The target is a DUF6985 domain-containing protein from Gammaproteobacteria.

Target sequence: MSVGTISIDDRYDECFTDPIKVAFLDDKECEFLIENYKDDKVKEDFQKAINNFINLDKSVLYGVSGLVYQYYLKTLKYLSPEDDGYVEIERPQDVWQFVRFGCEPAVSRRDDDNTIYISLVCSCDWEREHGLQLVFKDGRYVNKLGGYDGHLTHSDAFDDESLEGVIYR

Starting binder sequence: SEEIQEVLDKQKKVMNKARDRLRALGVEVPDELENPTIEDVKEFADGLAAYIVKNVDAAPLFIALATKLYFGYDKLVKLQQ

Structure prediction before any mutation:
């Protein structure tokens, strides 16, 4: 059942929603990719997470600017001024000027903690191949960031429980 | 095997989604293969990754599609062994 007007097609294991405005992305219309939905036993959790996400304000981004800047700095170590990805970013808060947000966030339930995560793929100037992945736990806050690797947490990506809850490494 | 073909079918859909999006941008891409091989998946993924690196304005979705293709390729290699 939709909460807050979101219609999700429950006939398919994977589907895109109609465009939905996302407040912290300046009301950019996004089509949410709903994954593994058909046989999910608590479908309303998807609705709740999407509703949380679309109502976030930009503080969710500014709260992780320092960590995105660390990602930039780590990548910069391997660049020279002649490289395509070379950019000079003076302050952590400036990182967002070099990011292009995606508009197809993926919504899925994580097996290990049974929580819904929303993965937003973005591109960024300093790492063109892998861009920037922002993963929002329950649609409420950034729980993982870094180059896009398709995982919902670093603990999953590295098969290392000590990385649970680590946002950037 | 049946398991390999199931993964190839999924990878075919990912490649076609990428083709459709590239064509919408006016990028020339080869037509889809009716029966793509494991090697065709890798070749397509490599080409998409190269496109992403060369085109700073490429849509972020392509990064996710390329990653899905590499995951599928890695799975296919394991199943083939």
């Amino acid at each position: 059942m939709s909460v807050g007007t979101i219609s999700i097609d429950d006939r398919y294991d994977e589907c895109f929603t109609d465009p939905i405005k996302v407040a912290f992305l300046d009301d950019k219309e996004c089509e949410f990719l709903i994954e593994n939905y058909k046989d999910d036993k608590v479908k309303e959790d998807f609705q709740k997470a999407i509703n949380n996400f679309i109502n976030l304000d930009k503080s969710v981004l500014y709260g992780v600017s320092g960590l995105v800047y660390q990602y930039y700095l780590k990548t910069l170590k391997y660049l020279s001024p002649e490289d395509d990805g070379y950019v000079e970013i003076e302050r952590p808060q400036d990182v967002w000027q070099f990011v292009r947000f995606g508009c197809e966030p993926a919504v899925s339930r994580r097996d290990d903690d049974n929580t819904i995560y929303i993965s937003l793929v973005c591109s960024c100037d300093w790492e063109r191949e892998h861009g920037l992945q922002l993963v929002f736990k329950d649609g409420r806050y950034v729980n993982k960031l870094g180059g896009y690797d398709g995982h919902l947490t670093h603990s999953d990506a590295f098969d290392d429980e000590s990385l649970e809850g680590v946002i950037y490494r | 095997s049946e398991e390999i073909q199931e993964v190839l079918d999924k990878q075919k859909k990912v490649m076609n989604k990428a083709r459709d999006r590239l064509r919408a941008l006016g990028v020339e891409v080869p037509d889809e293969l009716e029966n793509p091989t494991i090697e065709d998946v890798k070749e397509f993924a490599d080409g998409l990754a190269a496109y992403i690196v060369k085109n700073v304005d490429a849509a972020p979705l392509f990064i996710a599609l390329a990653t899905k293709l590499y995951f599928g390729y890695d799975k296919l290699v394991k199943l083939q062994q």

All structures and effects described here were computed rather than measured, so they are plausible but untested predictions.

## Mutant 1: K17L

The edit K17L, in the binder's first helix, increased predicted affinity. The lysine had only grazed target F16, whereas the leucine packed against it, and binder R21 gained a salt bridge to target E31. A nonpolar side chain probably suited the aromatic ring better in this arrangement. This mutant became the current lead.

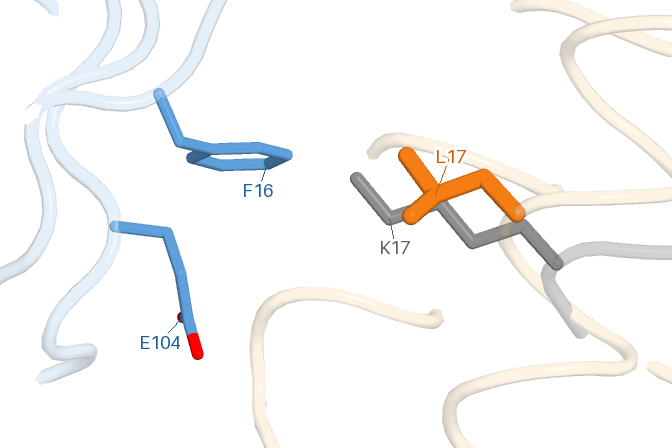
K17L beside target F16 and E104, with the old side chain in gray, the new one in orange and target residues in blue. Each close-up shows one of several predicted models, with close polar atoms joined by dashes; the discussion ignores those that don't recur across predictions.

## Mutant 2: R21K and A64R

Combining R21K in the first helix with A64R in the third was predicted to impair binding severely. Binder R21 had formed salt bridges with target E31 and E104, but the shorter lysine found no lasting partner. R64 kept the alanine's contacts with target V121 and Y148 and added hydrogen bonds to Y148 and the S119 backbone, while binder F71 lost contact with target D149.

The cost could have come from the lost salt bridges, from placing a charge against a largely nonpolar patch, or from both. Neither edit was kept.

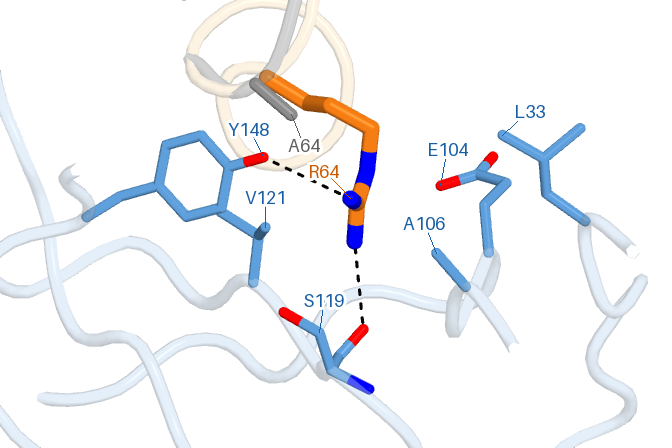
A64R among target L33, E104, S119, V121 and Y148.

## Mutant 3: A66K

With A66K in the third helix, the design was predicted to bind more tightly. The alanine had made no stable contact, whereas the lysine reached far enough to donate a hydrogen bond to the backbone of target E129. Its positive charge may also have suited that acidic residue. A66K joined K17L in the current lead.

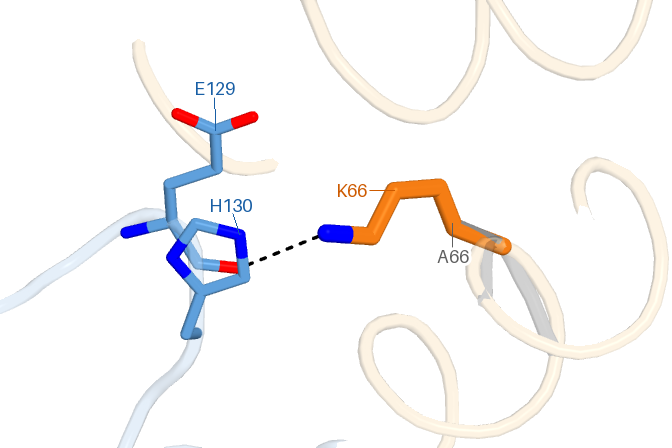
A66K beside target E129 and H130.

## Mutant 4: I52Q and V53K

The second-helix edits I52Q and V53K together decreased predicted affinity. Binder I52 had only brushed target R128, and the glutamine formed a hydrogen bond to its backbone. However, the packing of binder V53 against target E129 vanished with the lysine. Elsewhere, binder R21 and K66 gained packing against target F16 and E129, respectively.

Losing the compact valine's fit may have outweighed these gains, although the edits were not tested separately. The current lead was unchanged.

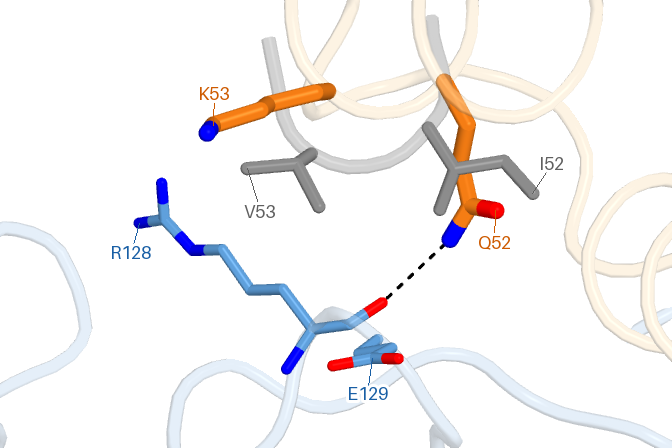
I52Q and V53K near target R128 and E129.

## Mutant 5: F71Q

Predicted affinity was essentially unchanged by F71Q in the third helix. The phenylalanine had rested against target D149, and the glutamine instead formed a hydrogen bond to that residue's backbone. Either the interactions were of similar value or this position contributed little. The current lead kept F71.

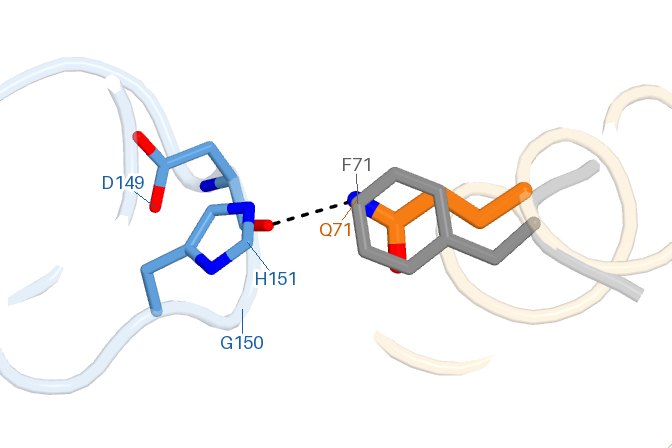
F71Q beside target D149, G150 and H151.

## Mutant 6: K68R and F71R

A mutant carrying K68R and F71R, both in the third helix, was predicted to bind about as tightly as the current lead. The salt bridge from binder position 68 moved from target E35 to E14. Binder R71 replaced packing against target D149 with hydrogen bonds to its backbone and to target H151.

In the binder's first helix, K13, L17 and D20 engaged target Y12, while the contacts with target F16 and E31 disappeared. Binder P60 also lost touch with target V121. The gains and losses apparently balanced, and neither edit was carried forward.

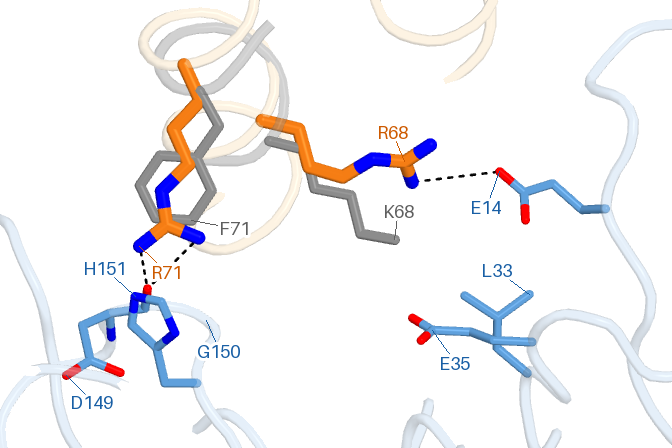
K68R and F71R with target E14, E35, D149 and H151.

## Mutant 7: K66I and F71D

Predicted affinity decreased sharply when K66I and F71D were made together in the third helix. The mutant could not be placed reliably on the target, so its contacts were unknown. Isoleucine could not have supplied the lysine's side-chain hydrogen bond to target E129, and an aspartate might have been repelled by target D149, where the phenylalanine had packed. Either edit could have been responsible, and both were dropped.

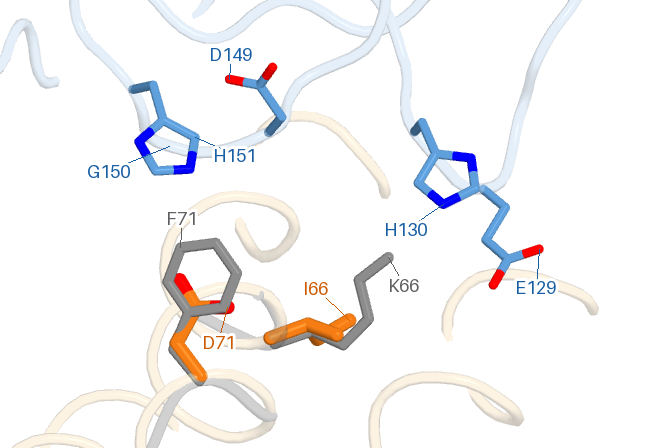
K66I and F71D laid onto the earlier design's pose, near target E129, H130, D149 and H151.

## Mutant 8: T67R

On its own, the third-helix edit T67R was predicted to impair binding greatly. The threonine had packed against target Y148, but with arginine no dependable bound structure emerged. A long, charged side chain may not have fitted where a small one had lain against the aromatic ring. The current lead retained T67.

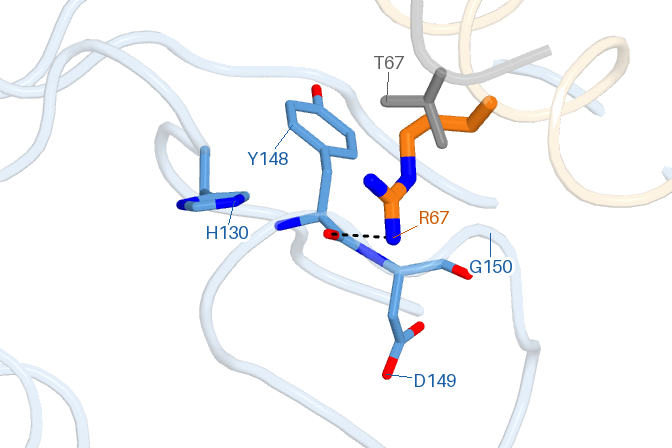
T67R near target H130, Y148, D149 and G150.

## Mutant 9: K66M

The K66M mutant was predicted to bind more weakly. Methionine packed against target E129 from the third helix, but the lysine's hydrogen bond to that residue's backbone was lost. Because the side chains are similar in length, the comparison suggested that lysine's advantage came from its charged amino group more than from its reach alone. K66 stayed in the current lead.

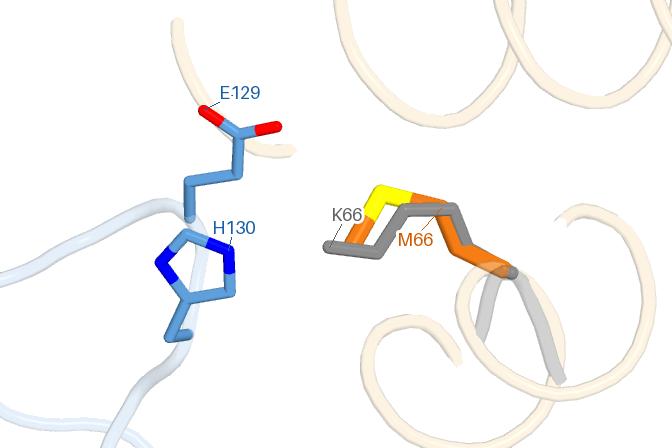
K66M beside target E129 and H130.

## Mutant 10: P60Q and I63N

Pairing P60Q with I63N in the third helix caused a large decrease in predicted affinity. Binder P60 had sat against target G102, V121 and C122, and binder I63 against target V121, S123, H130 and Y148. The mutant's position on the target was too uncertain to assign new contacts.

Polar amides are costly to bury unless they find hydrogen-bond partners, which may have made them poor substitutes for these nonpolar residues. The share of each edit was unclear, and neither was kept.

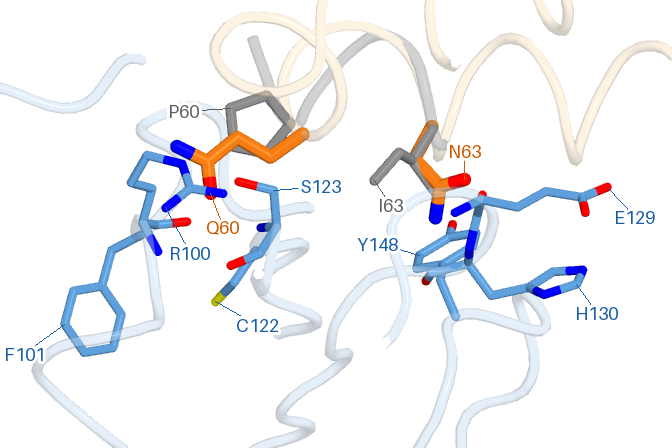
P60Q and I63N laid onto the earlier design's pose, among target R100, C122, S123, H130 and Y148.

## Mutant 11: A64L

The third-helix edit A64L left predicted affinity about where it was. Like the alanine, the leucine touched target V121 and Y148, and binder V56 gained a contact with target R100. There seemed to be room for a larger nonpolar residue, but no reward for filling it. Size at position 64 was therefore unlikely to be the whole explanation for mutant 2. The current lead kept A64.

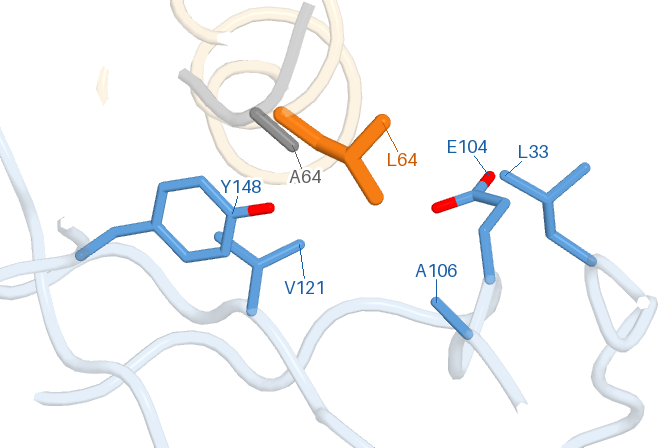
A64L among target L33, E104, A106, V121 and Y148.

## Mutant 12: V56E

At the start of the third helix, V56E was predicted neither to improve nor to impair binding appreciably. The glutamate preserved the valine's packing against target R128 and added a salt bridge to it, while binder V53 gained a backbone hydrogen bond to the same residue. Charged groups give up interactions with water when they pair, which may explain why the salt bridge brought no net benefit. The edit was set aside.

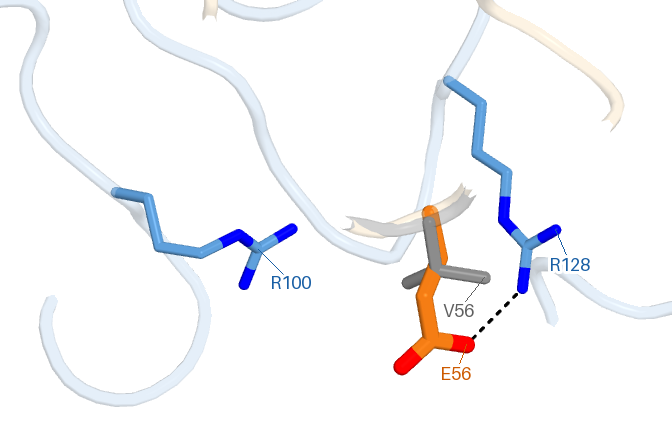
V56E beside target R100 and R128.

## Mutant 13: I63M

With I63M in the third helix, the design was predicted to bind far more weakly. The methionine still met target V121, S123 and H130, but it lost target Y148 and touched G131 instead. Since both side chains are nonpolar and similar in volume, shape was the likely cause: branched isoleucine seemed to fill this site in a way that flexible, unbranched methionine could not. I63 was retained.

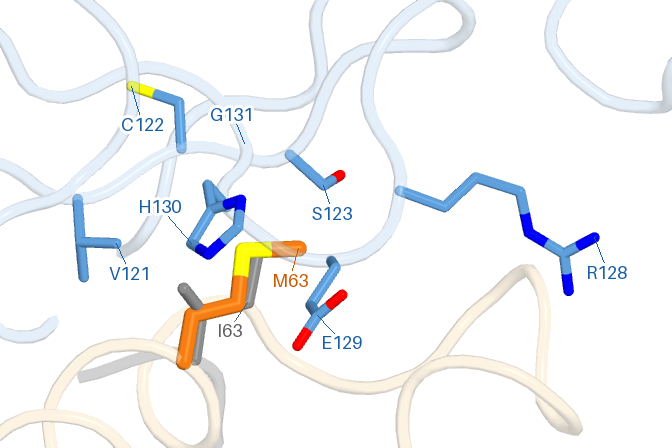
I63M among target V121, S123, H130 and G131.

## Mutant 14: P60L

Predicted affinity decreased steeply with P60L, early in the third helix. The leucine kept the proline's contacts with target G102 and C122 but exchanged V121 for S123. Farther away, binder L17 lost target F16 and binder R21 lost its salt bridge to target E31, although binder T67 gained contact with target D149.

Proline's compact ring may have fitted this surface better, or its rigid backbone may have helped position the helix. The current lead kept P60.

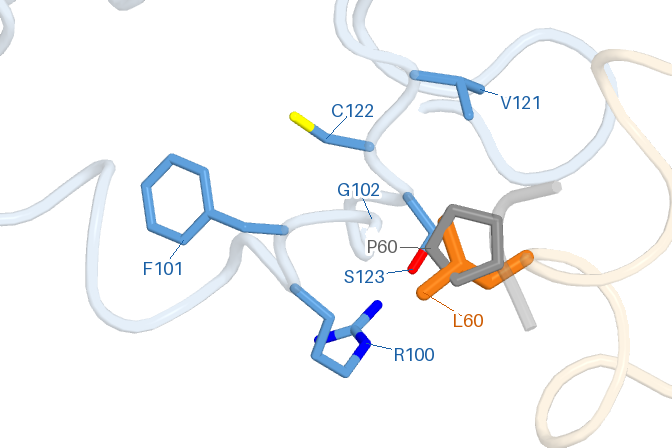
P60L among target G102, V121, C122 and S123.

## Mutant 15: V56P and L61D

Together, the third-helix edits V56P and L61D made little difference to predicted affinity. Binder P56 still lay against target R128 and gained backbone hydrogen bonds with target R100 and S123. Binder L61 had packed against target E104, whereas the aspartate only skimmed target C103.

In the second helix, binder I52 gained packing against target E129, V53 a backbone hydrogen bond to target R128, and K54 a salt bridge to target D84. These gains were perhaps offset as binder L17, R21 and P60 lost contact with target F16, E31 and V121, respectively. Neither edit was adopted.

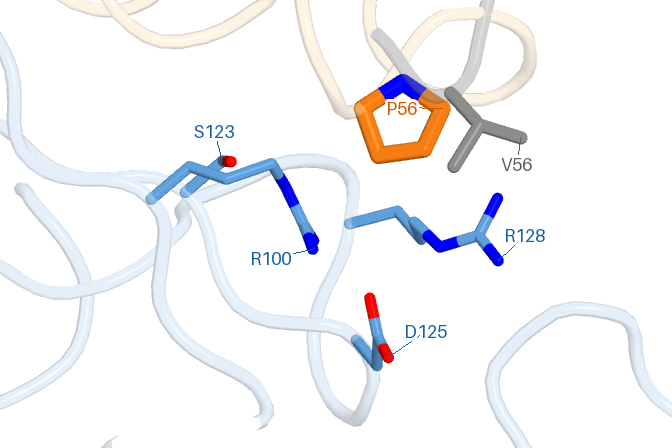
V56P near target R100, S123, D125 and R128.

## Mutant 16: L61H

The L61H mutant matched the current lead closely in predicted affinity. Where the leucine had packed against target E104 from the third helix, the histidine made only glancing contact with target C103 and E104. Binder R21 lost its salt bridge to target E31, and binder P60 and A64 lost contact with target V121. As in mutant 15, the leucine's packing appeared dispensable, but the current lead stayed as it was.

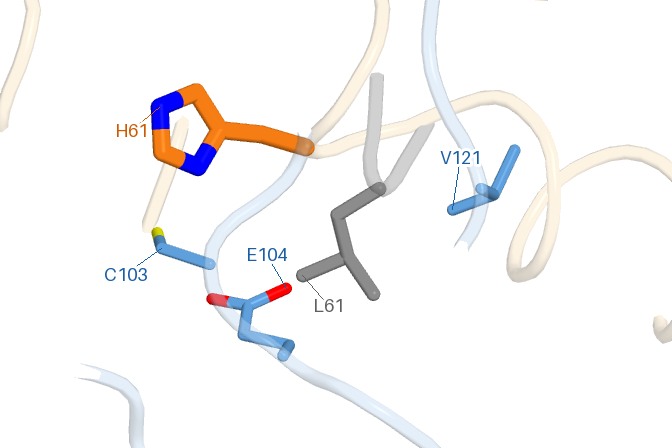
L61H beside target C103, E104 and V121.

## Mutant 17: L17K and L61P

Combining L17K in the first helix with L61P in the third was predicted to improve binding. The restored lysine gave up the leucine's contact with target F16, packed against target Y12 and E14, and formed salt bridges with E14 and E104. Binder P61 made no persistent contact, unlike the leucine that had lain against target E104. Binder K13 and D20 also engaged target Y12, and binder I52 met target E129, while binder R21 lost target E31 and binder P60 lost target G102 and V121.

In mutant 1, with L61 present, leucine had been favored over lysine at position 17. Removing L61 may have opened access to target E104 for the lysine, but neither edit was tested alone in this background. Both were carried forward.

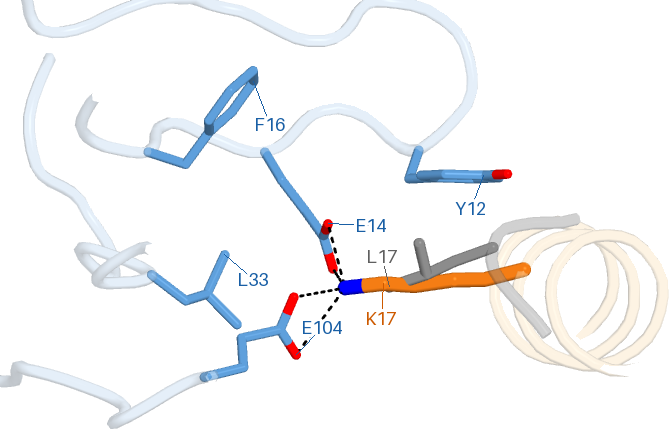
L17K among target Y12, E14, F16 and E104.

## The final design and what the target favors

Mutant 17 was the best design overall and was predicted to bind far more tightly than the starting binder. Because position 17 had returned to lysine, it differed from the start only by L61P and A66K.

Final binder sequence: SEEIQEVLDKQKKVMNKARDRLRALGVEVPDELENPTIEDVKEFADGLAAYIVKNVDAAPPFIALKTKLYFGYDKLVKLQQ

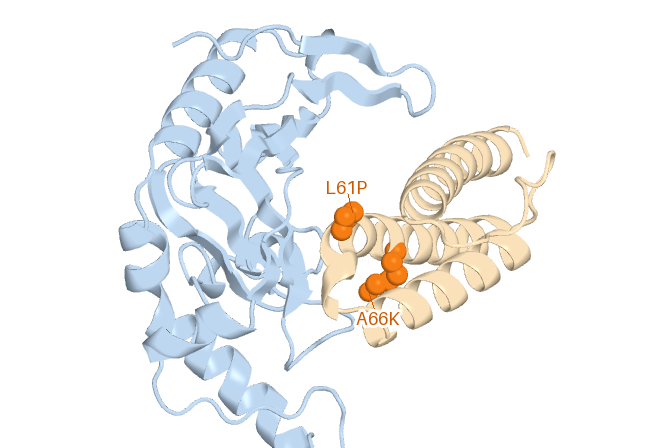
The final complex, with the target in pale blue, the binder in pale orange and the side chains that differ from the start as orange spheres.

The predictions favored a closely fitted core on the binder's third helix. In the final design, binder P60 lay against target R100, F101, C122 and S123, binder I63 against target V121, S123, H130 and Y148, and binder A64 and T67 against target Y148. The preferred side chains were proline at 60, branched isoleucine at 63 and small threonine at 67, with either alanine or leucine at 64.

Around that core, the predictions favored complementary charges, mostly basic binder residues facing the target's glutamates. Binder K66 paired with target E129, R21 with target E104, and K17, when accompanied by P61, with target E14 and E104. Binder D20 and D57 met target R11 and R100, respectively, and nonpolar binder I52 and V53 added packing against target E129. Binder positions 56, 61, 68 and 71 accepted some variation, though extra polar contacts there did not by themselves raise predicted affinity.

The predictions argued most strongly against reshaping the core with leucine at 60, methionine at 63 or arginine at 67, and also against removing the charge at 66. The pairs R21K with A64R, I52Q with V53K, P60Q with I63N, and K66I with F71D were disfavored as combinations, without showing which edit mattered more.